Student: Which surface of the target does this minibinder cover?

Tutor: Mainly a helix and the loop before it, on a DUF1508 domain-containing protein from Robiginitalea. All structures and binding effects here are computed predictions, not experimental findings.

Student: The target sequence is: MLEYLNEGESGCRFVVKSAQGHPLLESVSFPNREDAREQVRLLQPTLRDPAIFERRTDHRGRFQFTLRSPGGQVLGHSQFYQSEAGMENGIANIRQQLGSLEL

The starting binder is: QSFREIKRLFFRAFVRSARRRRAQGELNVDEFIERWRQDIINDLLSNGQAREAAELKRDDEFWEALRRAARRIERQ

The predicted pose of the binder on its target:
């Protein structure tokens, strides 16, 4: 599910959560809620483009992906995964969740 | 992601990881599977997929298939 976090003067973020409320992906800050919502809307037709998911591994062996716009702007970061397979499943889940939203 | 699609994704990722470990001389099949299983189950739970985690825990054929694949890679 998609939620918006109003951060006052720091702007607004969108957060994709599981049905149980686990944060799966947190966006960067946008100026306001309408800008955050518009970014999600613009992203939806591009979800099948593999280039929007940048895979990363830190020095401790944790896995994370970064969500980017087709133009290369960083839009947000996933939670950390213990495994590459878990991260790939996380990418598939995010693609499905964002793709099913009506905005 | 159907449970079948999740297992297919996991099997492919497991084989890639086992091959990397073997190439580095670091593949111990029993230890590798036990750690990989723990990591995958934790990742499913943190992703809000508790049902899939429970189903995977019970799927003995899946774990046997991974073990067979890892043992073949170990002998290469």

What do the binder substitutions F10D, A13R and I40F do? All three original residues rest against target Ala85.

Tutor: The predicted loss is large, and the mutant cannot be placed reliably. Charges and extra bulk probably suit this small nonpolar spot poorly.

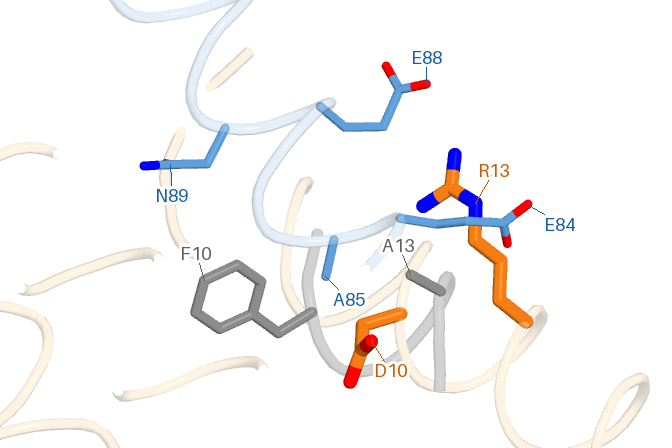
A13R and F10D near target Glu84, Ala85, Glu88 and Asn89, with old side chains gray, new ones orange and target residues blue. Each close-up shows one of several predicted models, with close polar atoms joined by dashes; only those that persist from model to model count as bonds in the text.

Student: What about F10Y, L44Y and L45I? Phe10 covers target Ala85 and Asn89, while Leu44 grazes target Asn89 and Leu45 target His22.

Tutor: This mutant is predicted to bind far worse, with no dependable arrangement. The larger, more polar tyrosines may crowd target Asn89.

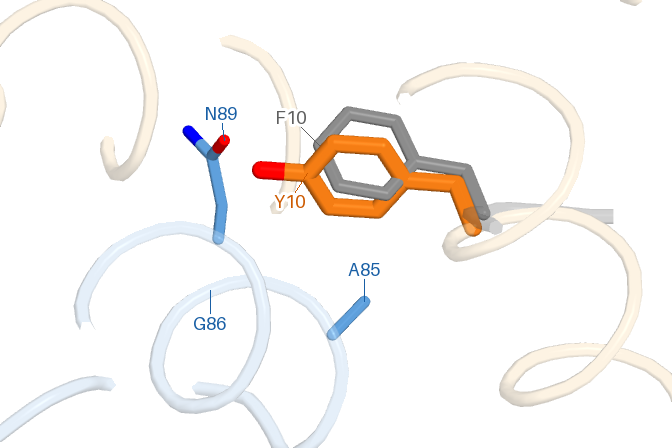
F10Y beside target Ala85, Gly86 and Asn89.

Student: And R16D with Q49Y? Arg16 forms a salt bridge with target Glu84, and Gln49 hydrogen-bonds to target Asn89.

Tutor: The pair is predicted to be harmless, but the start remains the running best. The binder sits differently, with Asp16 pairing with target Arg48 and Arg95, and Tyr49 against target Gln20. These contacts may offset those surrendered.

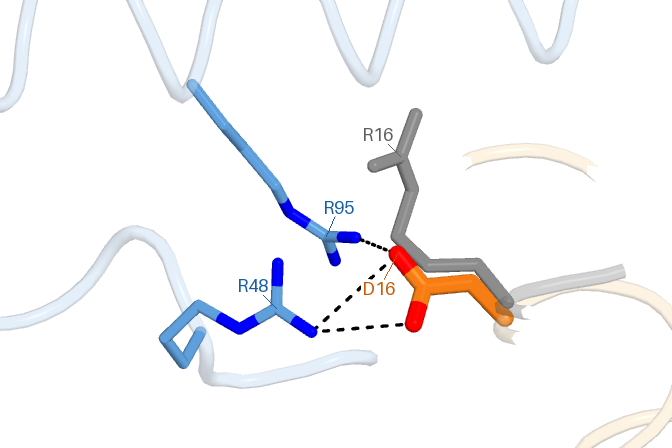
R16D with target Arg48 and Arg95, the old binder overlaid on the new pose.

Student: How about I40V and L45Q in the second helix? Ile40 leans on target Ala85, and Leu45 skims target His22.

Tutor: The modelled interface improves, making this the running best. Val40 only brushes target Ser83 and Ala85, Gln45 has no lasting partner, and Ser46 loses a hydrogen bond to target Gln79. The contacts don't explain the gain, though glutamine may suit an exposed position.

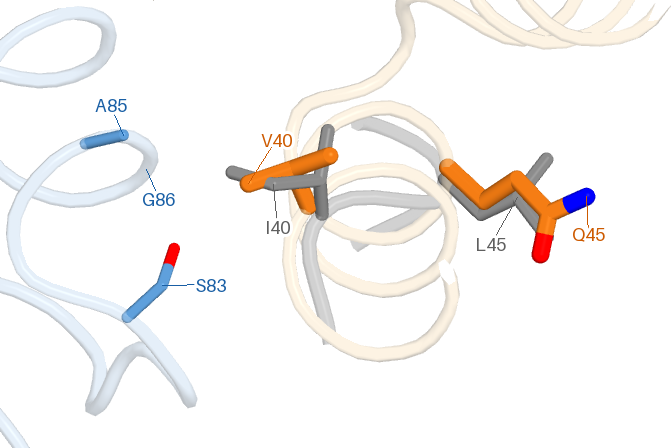
I40V and L45Q with target Ser83, Ala85 and Gly86.

Student: From there, what of L9F, D43W and G48V? Leu9 meets target Glu88 and Asn89, and Gly48 grazes target Ser18 and Gln20. Asp43 nestles against target Tyr81, Gln82 and Gly86, hydrogen-bonding to the target's Gln82 and Ser83 backbone and Ser83 side chain.

Tutor: Predicted binding is far weaker, and no credible placement emerges. A small carboxylate can accept hydrogen bonds from backbone amides at the start of a helix, which tryptophan cannot mimic. The other substitutions may contribute too.

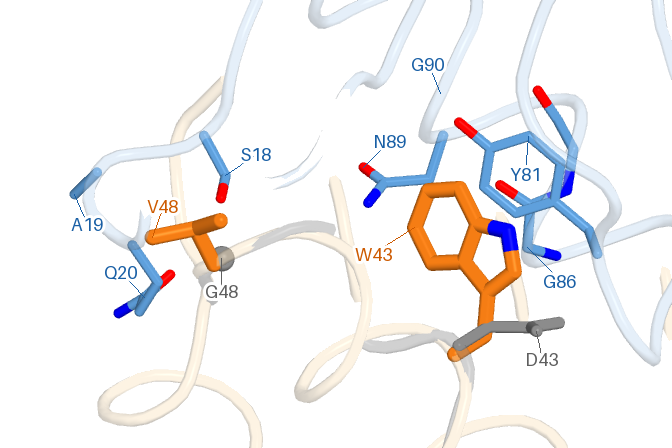
D43W and G48V overlaid on the earlier pose, near target Ser18, Gln20, Tyr81 and Gly86.

Student: What happens with F10Y, S46A and R58N? Phe10 lies on target Ala85 and Asn89, Ser46's backbone bonds to target Gln79, and Arg58 has no stable target partner.

Tutor: The modelled interface deteriorates sharply. Tyr10 keeps those neighbours, but the binder shifts, Ala46 lets go, and Arg16 approaches target Arg55. Repulsion between those positive charges could be partly responsible.

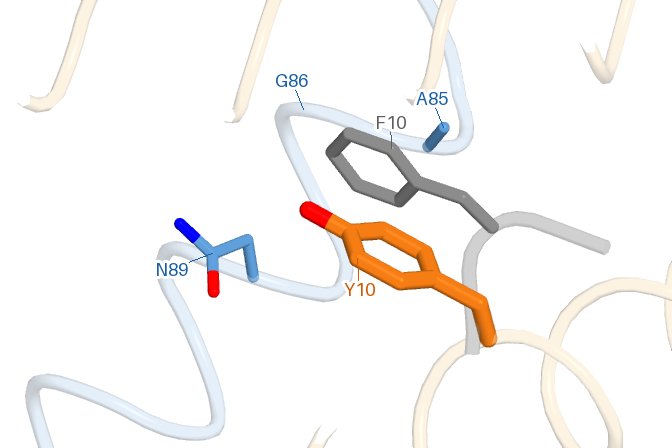
F10Y with target Ala85, Gly86 and Asn89.

Student: And Q1S, R20E and D43V? Gln1 bonds to target Asn89 and Gln96 and touches target Ala92, Arg20 pairs with target Glu84, and Asp43 holds the target loop.

Tutor: They bring a large predicted loss, leaving the binder's position uncertain. Valine's side chain cannot hydrogen-bond, and Glu20 may repel target Glu84.

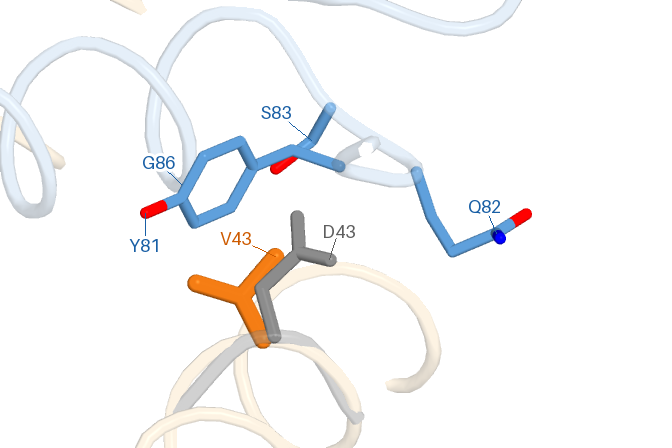
D43V overlaid on the earlier pose, with target Tyr81, Gln82, Ser83 and Gly86.

Student: What about L9I, A13H and N47A? Leu9 contacts target Glu88 and Asn89, Ala13 touches target Ala85, and Asn47 hydrogen-bonds to target Gln79 and Tyr81.

Tutor: This mutant is predicted to bind more tightly and becomes the running best. Ile9 keeps the same partners, His13 spans target Ala85 and Glu88, and Ala47 merely skims target Ser18, Leu24 and Gln79. Gln49 gains a hydrogen bond to target Asn93. That bond and the broader packing may outweigh Asn47's lost bonds, but no substitution can be credited alone.

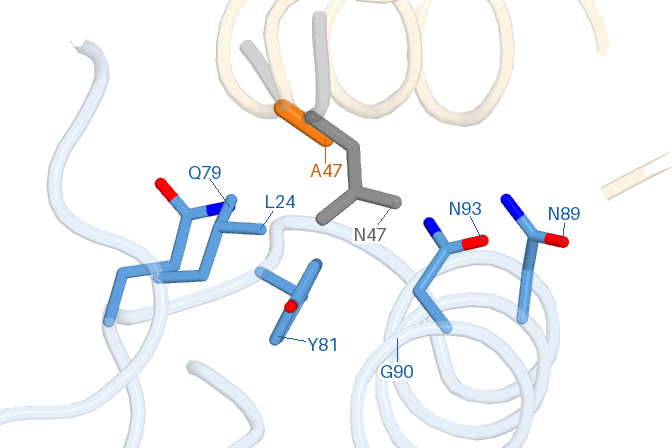
N47A among target Leu24, Gln79, Tyr81 and Asn93.

Student: On that design, how do Q1Y, S46T and Q49H fare? Gln1 contacts target Asn89, Ala92, Asn93 and Gln96, Ser46 brushes target His22 and Gln79, and Gln49 bonds to target Asn89 and Asn93.

Tutor: They are predicted to be very harmful. Tyr1 leaves target Ala92 and loses the backbone bond to target Gln96, Thr46 changes little, and His49 bonds only to target Asn93. Flexible glutamines may satisfy this polar patch better than rings.

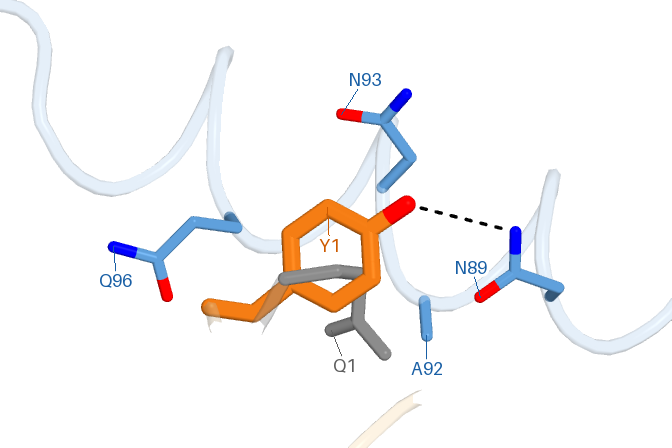
Q1Y with target Asn89, Ala92, Asn93 and Gln96.

Student: And F10S with D43W? Phe10 sits on target Ala85, and Asp43 bonds to target Gln82 and Ser83.

Tutor: Predicted binding is far worse, without a trustworthy pose. The pair probably removes both nonpolar packing and a polar anchor.

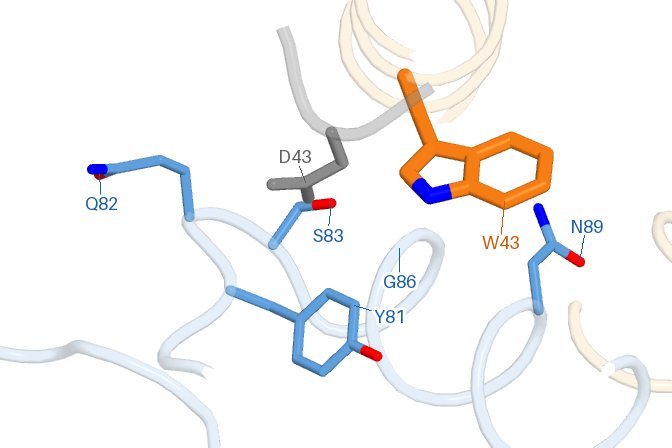
D43W near target Tyr81, Gln82, Ser83 and Gly86.

Student: What of I6L, R20Q and L44N? Ile6 and Leu44 lightly contact target Asn89, and Arg20 pairs with target Glu84.

Tutor: The modelled interface deteriorates greatly. The binder shifts, Leu6 meets target Ala92 and Asn93, and Asn44 bonds to target Asn89. These additions apparently cannot repay the missing salt bridge and Gln1's lost contacts.

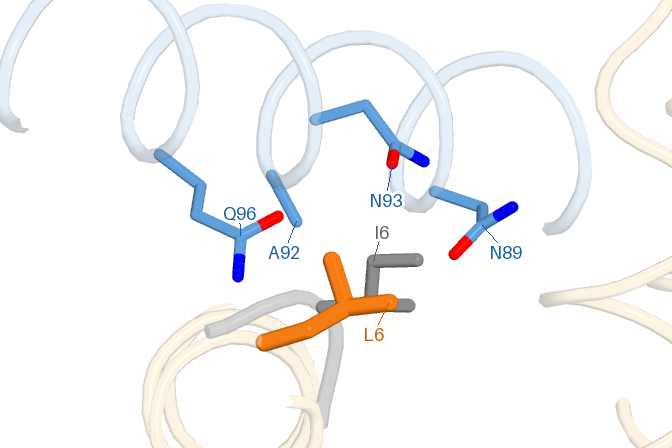
I6L with target Asn89, Ala92, Asn93 and Gln96, the old binder overlaid on the new pose.

Student: How about Q1L and D43E? Gln1 bonds to target Asn89 and Gln96, and Asp43 to the target loop.

Tutor: The result is a large predicted loss. Glu43 keeps the loop bonds but leaves target Tyr81, Leu1 no longer bonds to target Asn89, and Arg20 loses its salt bridge. Glutamate's extra length may disturb the fit, though its effect isn't isolated.

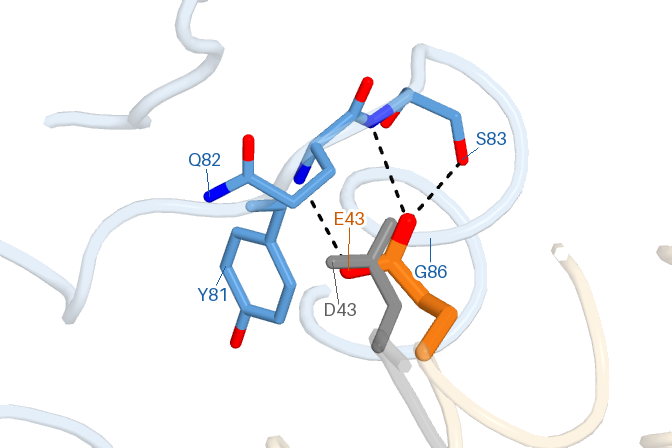
D43E with target Tyr81, Gln82, Ser83 and Gly86.

Student: And F10S with A47Y? Phe10 covers target Ala85, while Ala47 grazes target Ser18, Leu24 and Gln79.

Tutor: This mutant is predicted to bind much more weakly. Ser10 bonds to target Asn89, while Tyr47 lies against target Gln79 and Tyr81 and bonds to the target's Phe80 backbone. Losing Phe10's ring, some Gln1 packing and Gln49's bond to target Asn89 probably costs more.

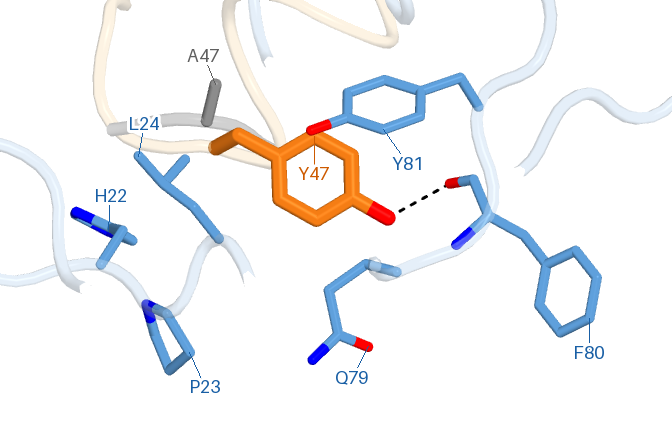
A47Y near target Gln79, Phe80 and Tyr81.

Student: What do D43E, L44F and A47P do? Asp43 grips the target loop, Leu44 skims target Asn89, and Ala47 has those same light contacts.

Tutor: They are predicted to be severely harmful, and no reliable complex emerges. Proline may distort the end of the binder's helix, while the larger side chains may crowd the interface.

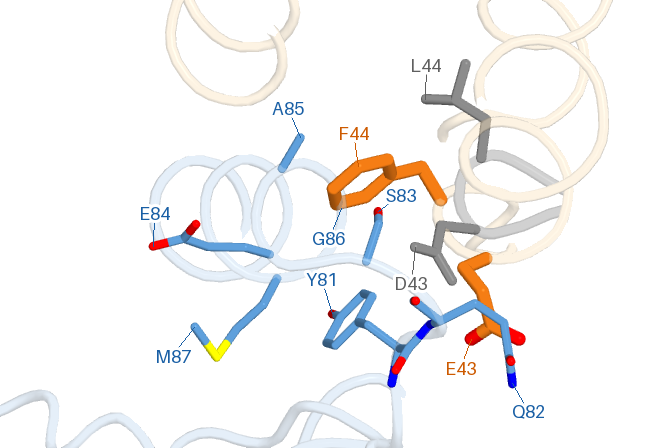
D43E and L44F overlaid on the earlier pose, along target Tyr81 through Met87.

Student: What about I6V and L44Y, where both old residues just reach target Asn89?

Tutor: The modelled interface deteriorates badly. Val6 still grazes target Asn89 and Tyr44 presses against it, but Gln1 leaves target Ala92 and Asn93, and Ile9 leaves target Glu88. The tyrosine may act as a wedge.

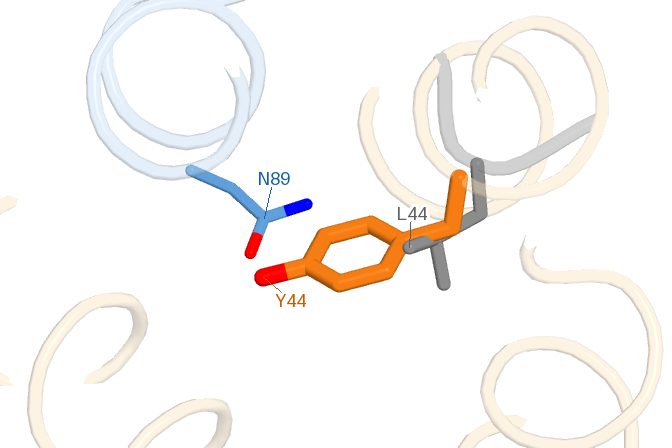
L44Y beside target Asn89.

Student: And D43W with Q45T? Asp43 bonds to target Gln82 and Ser83, and Gln45 brushes target His22.

Tutor: The predicted loss is large, with no convincing placement. Tryptophan in the aspartate's niche is the likelier cause, though threonine also favors helices less than glutamine does.

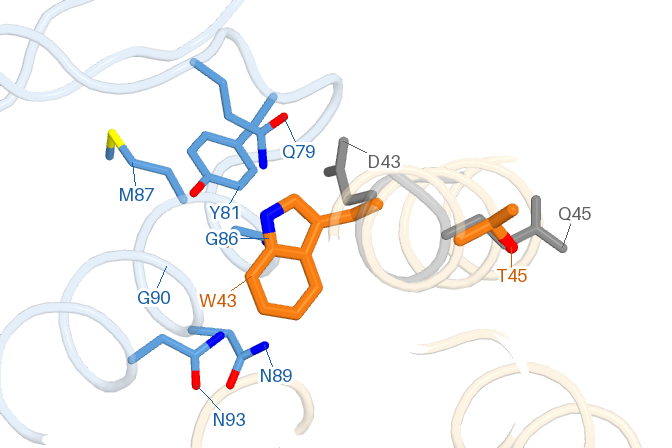
D43W and Q45T overlaid on the earlier pose, near target Gln79, Tyr81, Gly86 and Asn89.

Student: Which design is best overall?

Tutor: The one carrying L9I, A13H, I40V, L45Q and N47A. It is predicted to bind far better than the start, with a confidently modelled interface.

Its sequence is: QSFREIKRIFFRHFVRSARRRRAQGELNVDEFIERWRQDVINDLQSAGQAREAAELKRDDEFWEALRRAARRIERQ

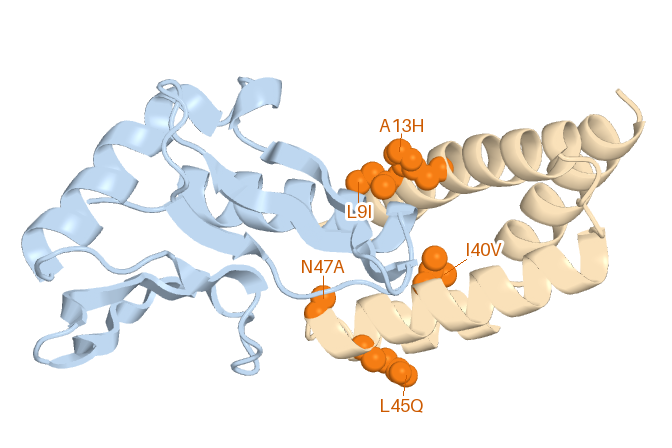
The whole final complex, with the target pale blue, the binder pale orange and substituted side chains as orange spheres.

Student: So what does this target want from a binder?

Tutor: The predictions favor a short carboxylate, Asp43, at target Gln82 and Ser83. Along the target helix, they favor nonpolar Ile9 and Phe10 and the His13 ring over target Ala85, Glu88 and Asn89, with positive Arg20 opposite target Glu84. Flexible amides, Gln1 and Gln49, suit the patch around target Asn89 and Asn93, and small side chains fit binder positions 40 and 47.

They disfavor replacing Asp43, making position 10 more polar, removing Arg20's positive charge, or putting an aromatic ring at 44. These lessons are inferences, since every mutant combines substitutions, but added contacts seem worth little when they displace the binder's main ones.